Designing a minibinder against an aphid P transposase-like protein

The target is the transposable element P transposase-like GTP-binding insertion domain-containing protein from Aphidinae.

Target sequence: MNVKLAAQIFSNSVAAGLKYYREYQKVPELENSLETENFSNLFNNIFDALNRKFPAEGIRQNSKDFKVLEDGITFINSWEQNLLDQKIMESEFLTKQTADGLRVTMKSTIELAKYLLQSGFRYVLSNKMNQDRLEVIY

Starting minibinder: MSKETHLMIIFLNIISIILSLEDKGEEEFFKDFEKNLDELLESAKKQGVEIDEKEIKKTAFAEAKEFLKNR

This is the structural model for those sequences.
């Protein structure tokens, strides 16, 4: 799967969904709750970590992106456990396809970034880890 | 759960549908995308989630078209 394209699509769709909701729903009680803000921040941080494309923001040994992605996996696991414990409805969780895809993508990004840094790279561009679309500069 | 959070969940699921169809030809892609999208939205409605189905589908098809253009 093209991880770069997946990360871009997830980021664009979250932004589009929030923008559409606020533009269509001009109701005062739709002010940001702490829950909504935390959810949005979590996924924005995940998608930023999955889409690092400039050297200044590249993933390094001490980058917070590792914790962001690890905490993201833990969050989805705990969220899924609430569904399994019947504390939430199916509509209050991701589909199995979505949850599995996110966890696989986050886990593979962590593992590949660690491998490349241990191999001598000074930083890793998560946006560029998928080679399907790379045009090699010769 | 807030309406904004439900919407974010729905769009995360929509993107997962798009990616599951990434290898299909354009005609089959849109046929299968619409089918999976309709099933997702019907499931949400059955669980009592109030959604603007027309506007969600409009946005979802725009994302699917952009995906195909750039794949």
């Amino acid at each position: 799967m093209n991880v770069k394209l997946a990360a871009q699509i997830f980021s664009n769709s979250v932004a589009a969904g929030l923008k559409y909701y606020r533009e269509y729903q001009k109701v005062p009680e739709l002010e940001n709750s702490l829950e909504t803000e935390n959810f949005s921040n979590l996924f924005n941080n995940i998608f930023d970590a999955l889409n690092r494309k400039f050297p200044a923001e590249g993933i390094r040994q001490n980058s917070k992106d590792f914790k962001v992605l690890e905490d993201g996996i833990t969050f989805i696991n705990s969220w899924e456990q609430n569904l399994l414990d019947q504390k939430i409805m199916e509509s209050e969780f991701l589909t199995k396809q979505t949850a599995d895809g996110l966890r696989v993508t986050m886990k593979s990004t962590i593992e590949l970034a660690k491998y490349l840094l241990q191999s001598g790279f000074r930083y890793v561009l998560s946006n560029k880890m998928n080679q399907d679309r790379l045009e090699v500069i010769y | 759960m807030s309406k904004e959070t439900h919407l974010m969940i729905i769009f995360l699921n929509i993107i997962s549908i798009i990616l599951s169809l990434e290898d299909k030809g354009e005609e089959e892609f849109f046929k299968d995308f619409e089918k999976n999208l309709d099933e997702l939205l019907e499931s949400a409605k059955k669980q009592g989630v109030e959604i603007d189905e027309k506007e969600i589908k409009k946005t979802a098809f725009a994302e699917a078209k952009e995906f195909l253009k750039n794949r």

All structures and outcomes here are computed rather than measured, with each effect drawn from a comparison of predicted interfaces.

1. Given Glu22Ala, binding is expected to be essentially unaltered. Glu22 sits in a binder loop and only grazes the target's Met1 and Asn2, and alanine makes no lasting contact. The glutamate probably contributes too little for its removal to matter. The starting design remains the incumbent, the best design so far, on which the next round builds.

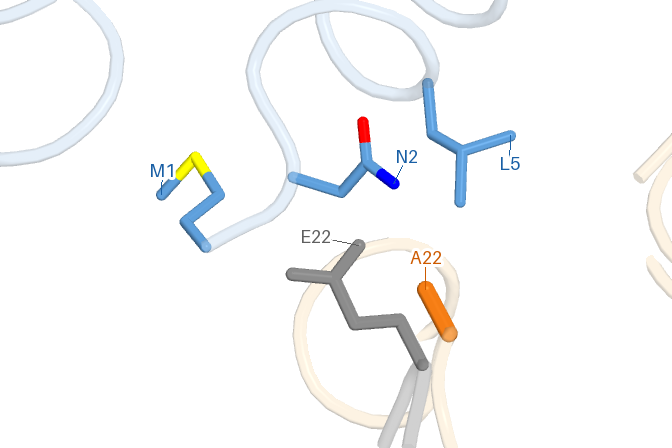
Glu22Ala beside target Met1, Asn2 and Leu5, with the old side chain in gray, the new one in orange and target residues in blue. Only one of the repeated predictions is pictured each time, with dashes for its possible hydrogen bonds; only those that persist from model to model count as bonds in the text.

2. When Thr59Glu is introduced into the incumbent, predicted binding holds steady. Thr59, in the binder's third helix, brushes target Ala16, whereas the glutamate finds no stable partner. Elsewhere, binder Glu22 now rests against target Met1 and hydrogen bonds to the backbone of target Asn2, but these added contacts bring no clear benefit. The mutation is not kept.

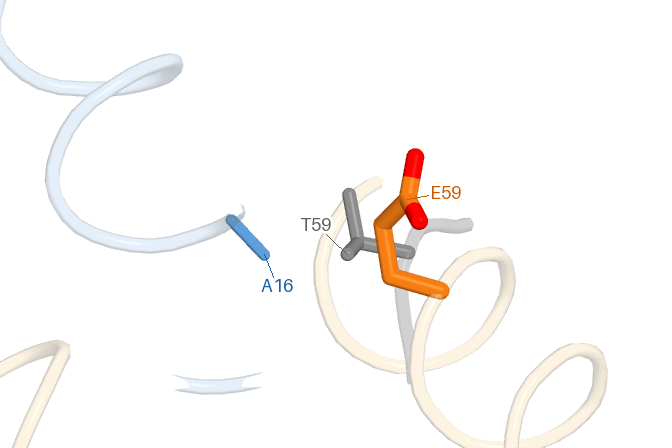
Thr59Glu shown with target Ala16.

3. The variant carrying Ile17Ala and Leu19Val is compared with the incumbent, and its predicted binding is judged far worse. Both positions lie in the binder's first helix, where Ile17 lightly touches target Gln97 and Leu19 lies against target Met1 and Ala6. The variant cannot be placed reliably on the target, so its contacts are unknown. Shortening both hydrophobic side chains may cost packing at the interface or within the binder, but neither mutation can be blamed alone. Both are dropped.

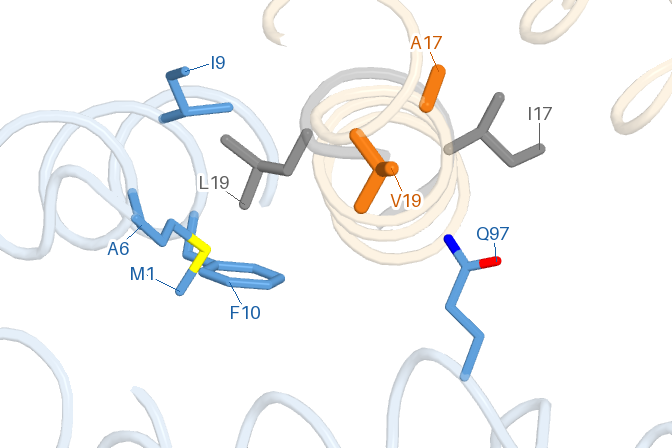
Leu19Val and Ile17Ala laid onto the earlier design's pose, with target Met1, Ala6, Ile9, Phe10 and Gln97.

4. According to the prediction, Met1Leu together with Leu12Thr makes the binder far worse at holding the target. In the incumbent, Met1 in the opening loop leans on target Glu92. Leu12, in the first helix, fits among the target's Phe10, Phe39, Phe43, Phe47 and Leu94. No trustworthy arrangement emerges for the variant. A small, polar threonine should suit this oily pocket poorly, although the change at position 1 may share the responsibility. The incumbent stands.

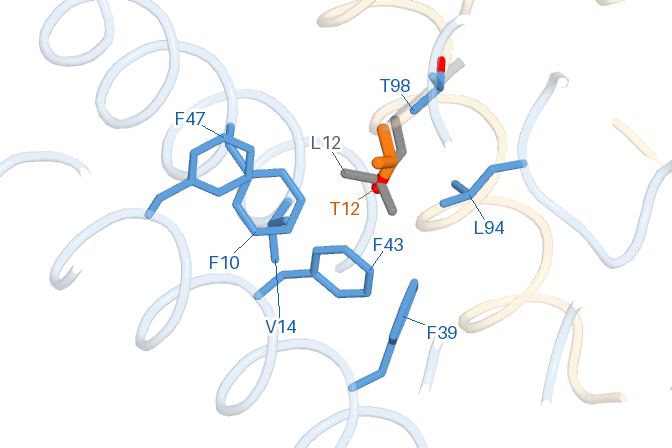
Leu12Thr among target Phe10, Val14, Phe39, Phe43, Phe47, Leu94 and Thr98.

5. Leu12Val renders the binder less potent at binding the target, as modelled. Valine retains the contact with target Leu94 but loses the phenylalanines that leucine reaches. The binder also shifts, so that its Phe11 leaves target Ser13 and its Ile15 leaves target Ile9 and Phe10. Valine is hydrophobic, but it is shorter than leucine and branches closer to the backbone, which suggests that the pocket demands reach and shape as well as a nonpolar surface. Leu12 stays.

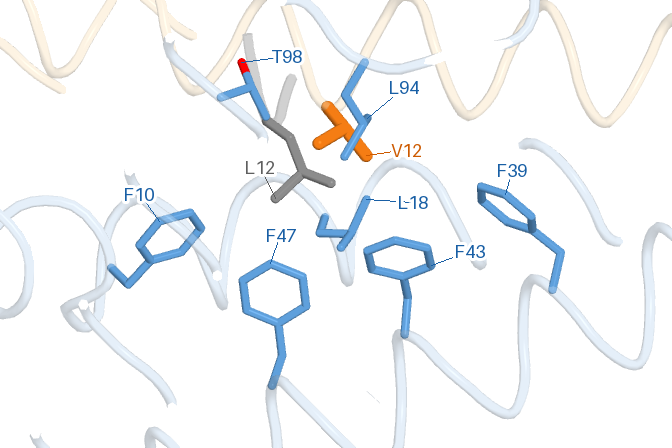
Leu12Val with target Phe10, Leu18, Phe39, Phe43, Phe47, Leu94 and Thr98.

6. Given Glu4Leu, the model expects about the same binding. Glu4, early in the binder's first helix, contacts target Tyr21 and Thr36. Leucine keeps these and adds target Gly17 and Leu18, while the binder backbone at positions 3 and 4 gains hydrogen bonds to Tyr21. The richer contacts do not explain the unchanged outcome, and the mutation is left behind.

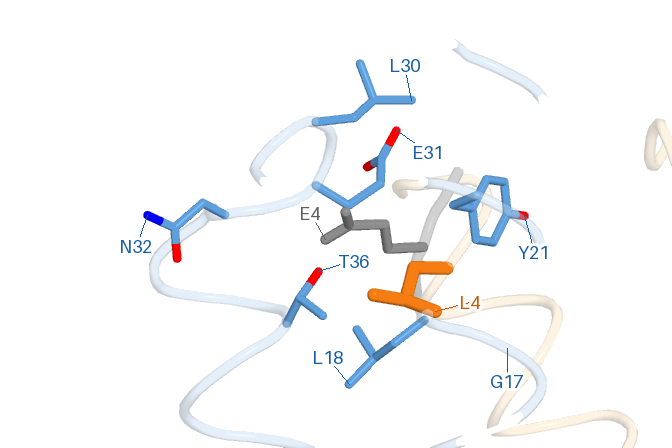
Glu4Leu near target Gly17, Leu18, Tyr21, Leu30, Glu31, Asn32 and Thr36.

7. When Phe11Thr and Glu63Val are introduced together, predicted binding declines. In the binder's first helix, Phe11 covers target Ser13 and Gly17, while threonine holds no consistent contact. In the third helix, Glu63 skims target Asn12, Ser13 and Ala16, and valine settles against Ser13. Binder Ile15 also loses target Ile9, and binder Phe67 loses target Leu5. A broad ring can lie closely over small residues such as serine and glycine, so its removal is a plausible cause, though this round does not separate the mutations. Neither is retained.

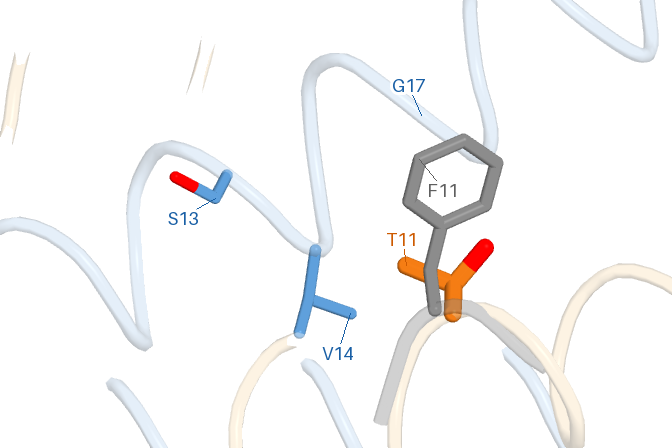
Phe11Thr opposite target Ser13, Val14 and Gly17.

8. The variant with Leu12Phe and Asp52Val is set against the incumbent, and its computed binding is much worse. Asp52, in a binder loop, has only a glancing contact with target Tyr24, while Leu12 occupies the phenylalanine-lined pocket. The variant has no dependable bound position to inspect. Phenylalanine may be too bulky where valine seems too short, but an effect of Asp52Val cannot be excluded. Both mutations are discarded.

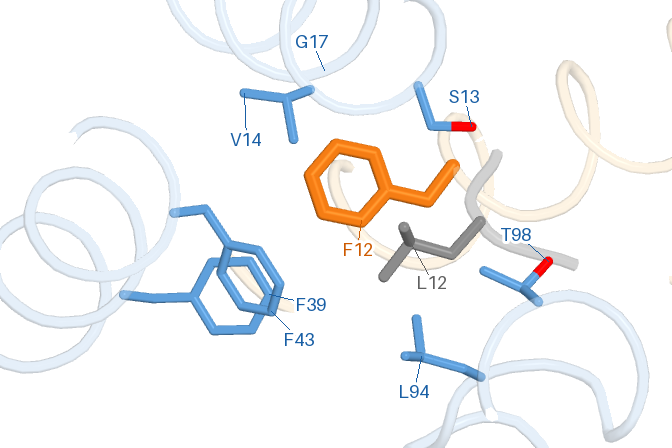
Leu12Phe with target Ser13, Val14, Gly17, Phe39, Phe43, Leu94 and Thr98.

9. According to the prediction, Glu63Phe makes the binder worse at holding the target. The glutamate's faint contacts with target Asn12, Ser13 and Ala16 give way to a ring resting on Ala16, and binder Phe11 loses its contact with Ser13. One reading is that a large hydrophobic group here disturbs the seating of the first helix, at a cost greater than its own packing repays. The incumbent is unchanged.

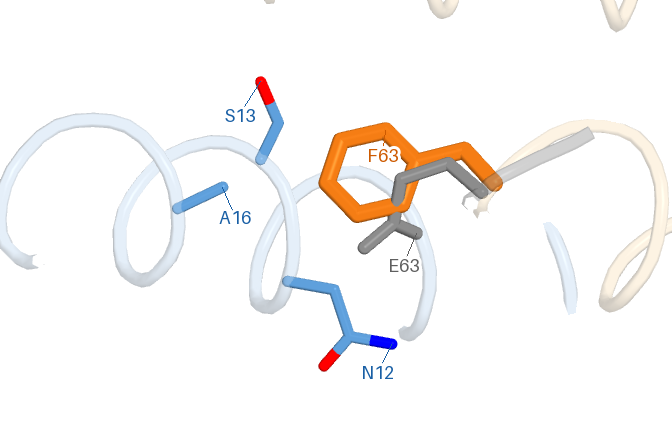
Glu63Phe beside target Asn12, Ser13 and Ala16.

10. Lys3Met with Leu7Ile renders the binder far less potent in predicted binding. Both original residues belong to the first helix and lie against target Tyr21. Met3 preserves that contact, but Ile7 meets target Gly17 instead. Farther along, binder Ser16 loses its backbone hydrogen bond to target Gln97. Isoleucine branches next to the backbone and might alter how the helix sits, although removing the lysine's charge could also matter. The pair is not carried forward.

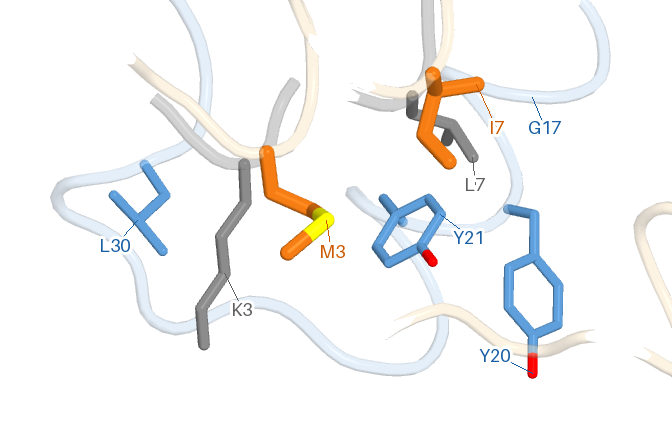
Leu7Ile and Lys3Met with target Gly17, Tyr20, Tyr21 and Leu30.

11. Given Thr5Val, the model expects improved binding. Thr5, in the binder's first helix, hydrogen bonds to target Thr36 and touches target Phe39. Valine has nearly the same shape, with a methyl group in place of the hydroxyl. It gives up the hydrogen bond and nestles against target Glu35 and Phe39. Binder Met8 gains target Val14 and binder Asp52 gains target Tyr20, while binder Leu19 loses target Ala6. Nonpolar packing beside Phe39 appears to be worth more than the hydrogen bond, perhaps because a hydroxyl must shed water to enter the interface. This variant becomes the incumbent.

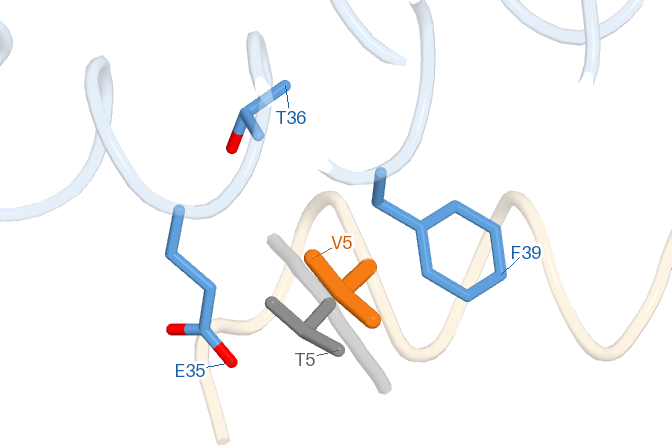
Thr5Val next to target Glu35, Thr36 and Phe39.

12. When Met1Lys is introduced into the new incumbent, predicted binding falls sharply. Binder Met1 lies against target Glu92, whereas lysine scarcely reaches it despite their opposite charges. Binder Ser2 loses a backbone hydrogen bond to target Glu35, and binder Ile9 loses target Phe39, although binder Leu19 regains target Ala6. Methionine's uncharged side chain may help seat this end of the binder, and a nearby acid evidently does not guarantee a salt bridge. Met1 is retained.

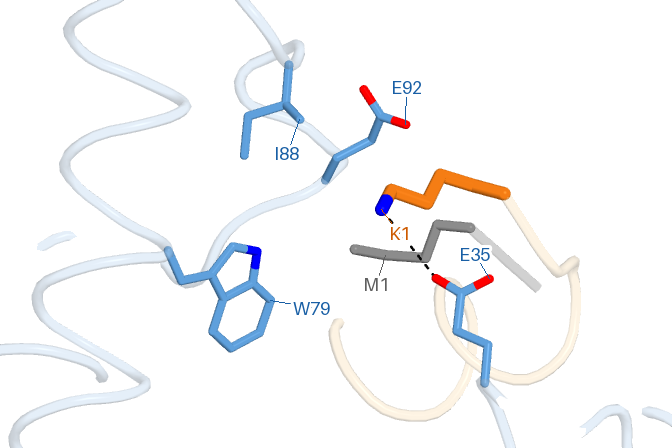
Met1Lys with target Glu35, Trp79, Ile88 and Glu92.

13. The Glu4Ala variant is compared with the incumbent, and its predicted binding is judged about equivalent. Alanine contacts target Tyr21 and Thr36, just as glutamate does. Binder Leu7 parts from target Gly17, and binder Asp52 from target Tyr20, at no evident cost. Taken with Glu4Leu, this suggests that position 4 needs neither a negative charge nor a long side chain. The incumbent keeps Glu4.

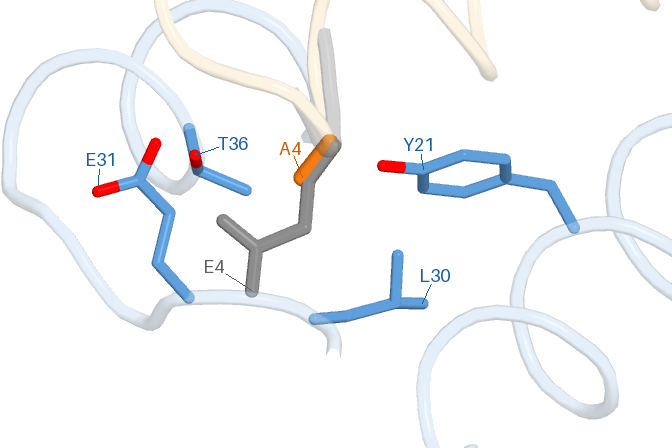
Glu4Ala, with the old binder laid onto the new pose, near target Tyr21, Leu30, Glu31 and Thr36.

14. According to the prediction, His6Lys together with Glu63Asp makes the binder better at holding the target. In the first helix, Lys6 rests on target Glu92, as His6 does. In the current incumbent, Glu63 contacts target Ile9 and Asn12 and hydrogen bonds to the latter, while the shorter aspartate keeps only Ile9. These contacts do not account for the gain. Lysine is more reliably positive than histidine and may be drawn to Glu92, but neither mutation is tested alone, so the credit belongs to the pair. Both join Thr5Val in the new incumbent.

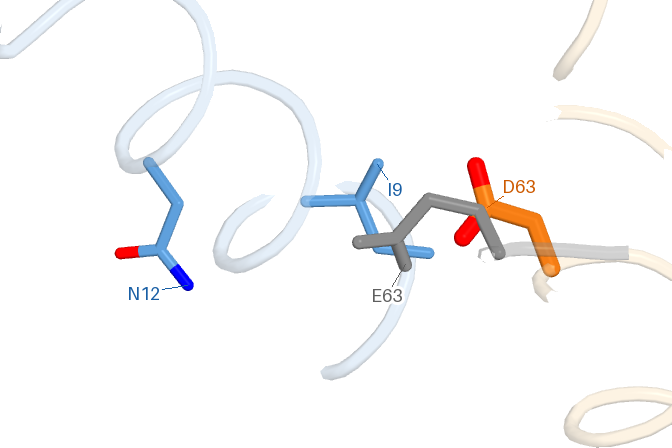
Glu63Asp beside target Ile9 and Asn12.

15. Asn13His renders the binder far less potent at binding the target, as computed. Asn13, in the binder's first helix, sits against target Thr95 and hydrogen bonds to its backbone and side chain, as well as to target Thr98. The histidine variant cannot be positioned with any certainty. Asparagine's compact amide both donates and accepts hydrogen bonds, and the larger ring probably cannot reproduce that geometry, even though it is also polar. Asn13 stays.

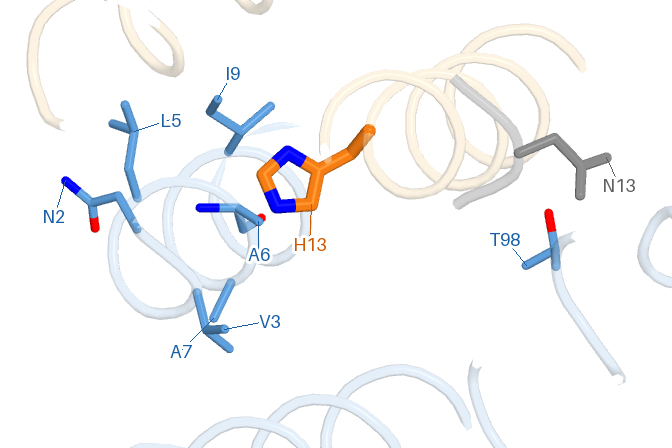
Asn13His laid onto the earlier design's pose, with target Asn2, Val3, Leu5, Ala6, Ala7, Ile9 and Thr98.

16. Given Glu4Trp, binding is expected to be diminished. In this incumbent, Glu4 touches target Leu18. Tryptophan keeps that contact and adds target Thr36, while binder Met8 loses its own contact with Thr36. Since leucine and alanine are tolerated here in earlier incumbents, the likely difficulty is size, with the large indole ring displacing a useful neighbor. The mutation is not adopted.

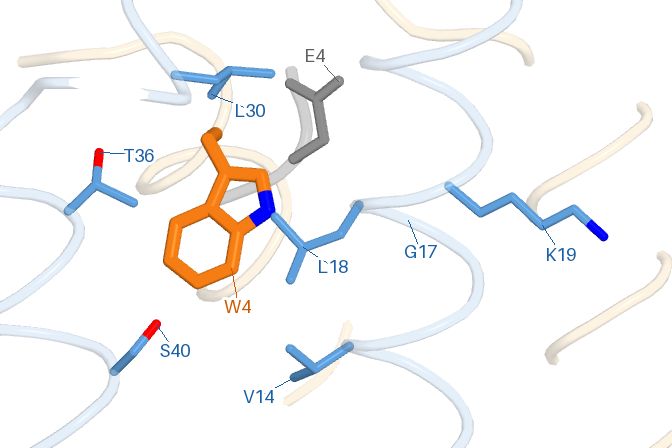
Glu4Trp among target Val14, Gly17, Leu18, Lys19, Leu30, Thr36 and Ser40.

The best design overall is the incumbent from round 14, which carries Thr5Val, His6Lys and Glu63Asp. Its predicted binding is far better than that of the starting design, and its interface is modelled with confidence.

Final sequence: MSKEVKLMIIFLNIISIILSLEDKGEEEFFKDFEKNLDELLESAKKQGVEIDEKEIKKTAFADAKEFLKNR

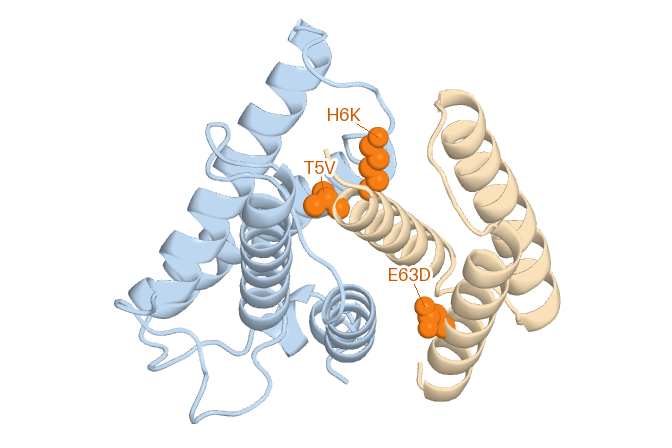
The whole final complex, with the target in pale blue, the binder in pale orange and the side chains changed by Thr5Val, His6Lys and Glu63Asp as orange spheres.

The predictions favor a binder whose first helix carries most of the interface on a closely fitted hydrophobic face. At its center is leucine at position 12, reaching target Phe10, Phe39, Phe43, Phe47 and Leu94. Binder Met8, Ile9 and Ile15 extend this face, and valine is preferred to threonine at position 5. Binder Leu7, Phe11 and Leu19 seem worth preserving, though the evidence comes only from paired mutations.

The favored design also has precise polar contacts. Its small side chains Asn13 and Ser16 hydrogen bond to the target patch formed by Thr95, Gln97 and Thr98, and Gln47 in its second helix bonds to target Glu90 and Ser91. Of these binder residues, only Asn13 is tested directly. Against target Glu92, the predictions favor methionine at binder position 1 and lysine at position 6, the latter in combination with aspartate at position 63.

Binder position 4 accepts glutamate, alanine or leucine. The predictions disfavor tryptophan there, phenylalanine at 63, lysine at 1, histidine at 13 and every tested replacement of Leu12. Added contacts at the margins appear to matter less than keeping the first helix seated, with its pocket leucine and its hydrogen bonds around target Thr98 in place.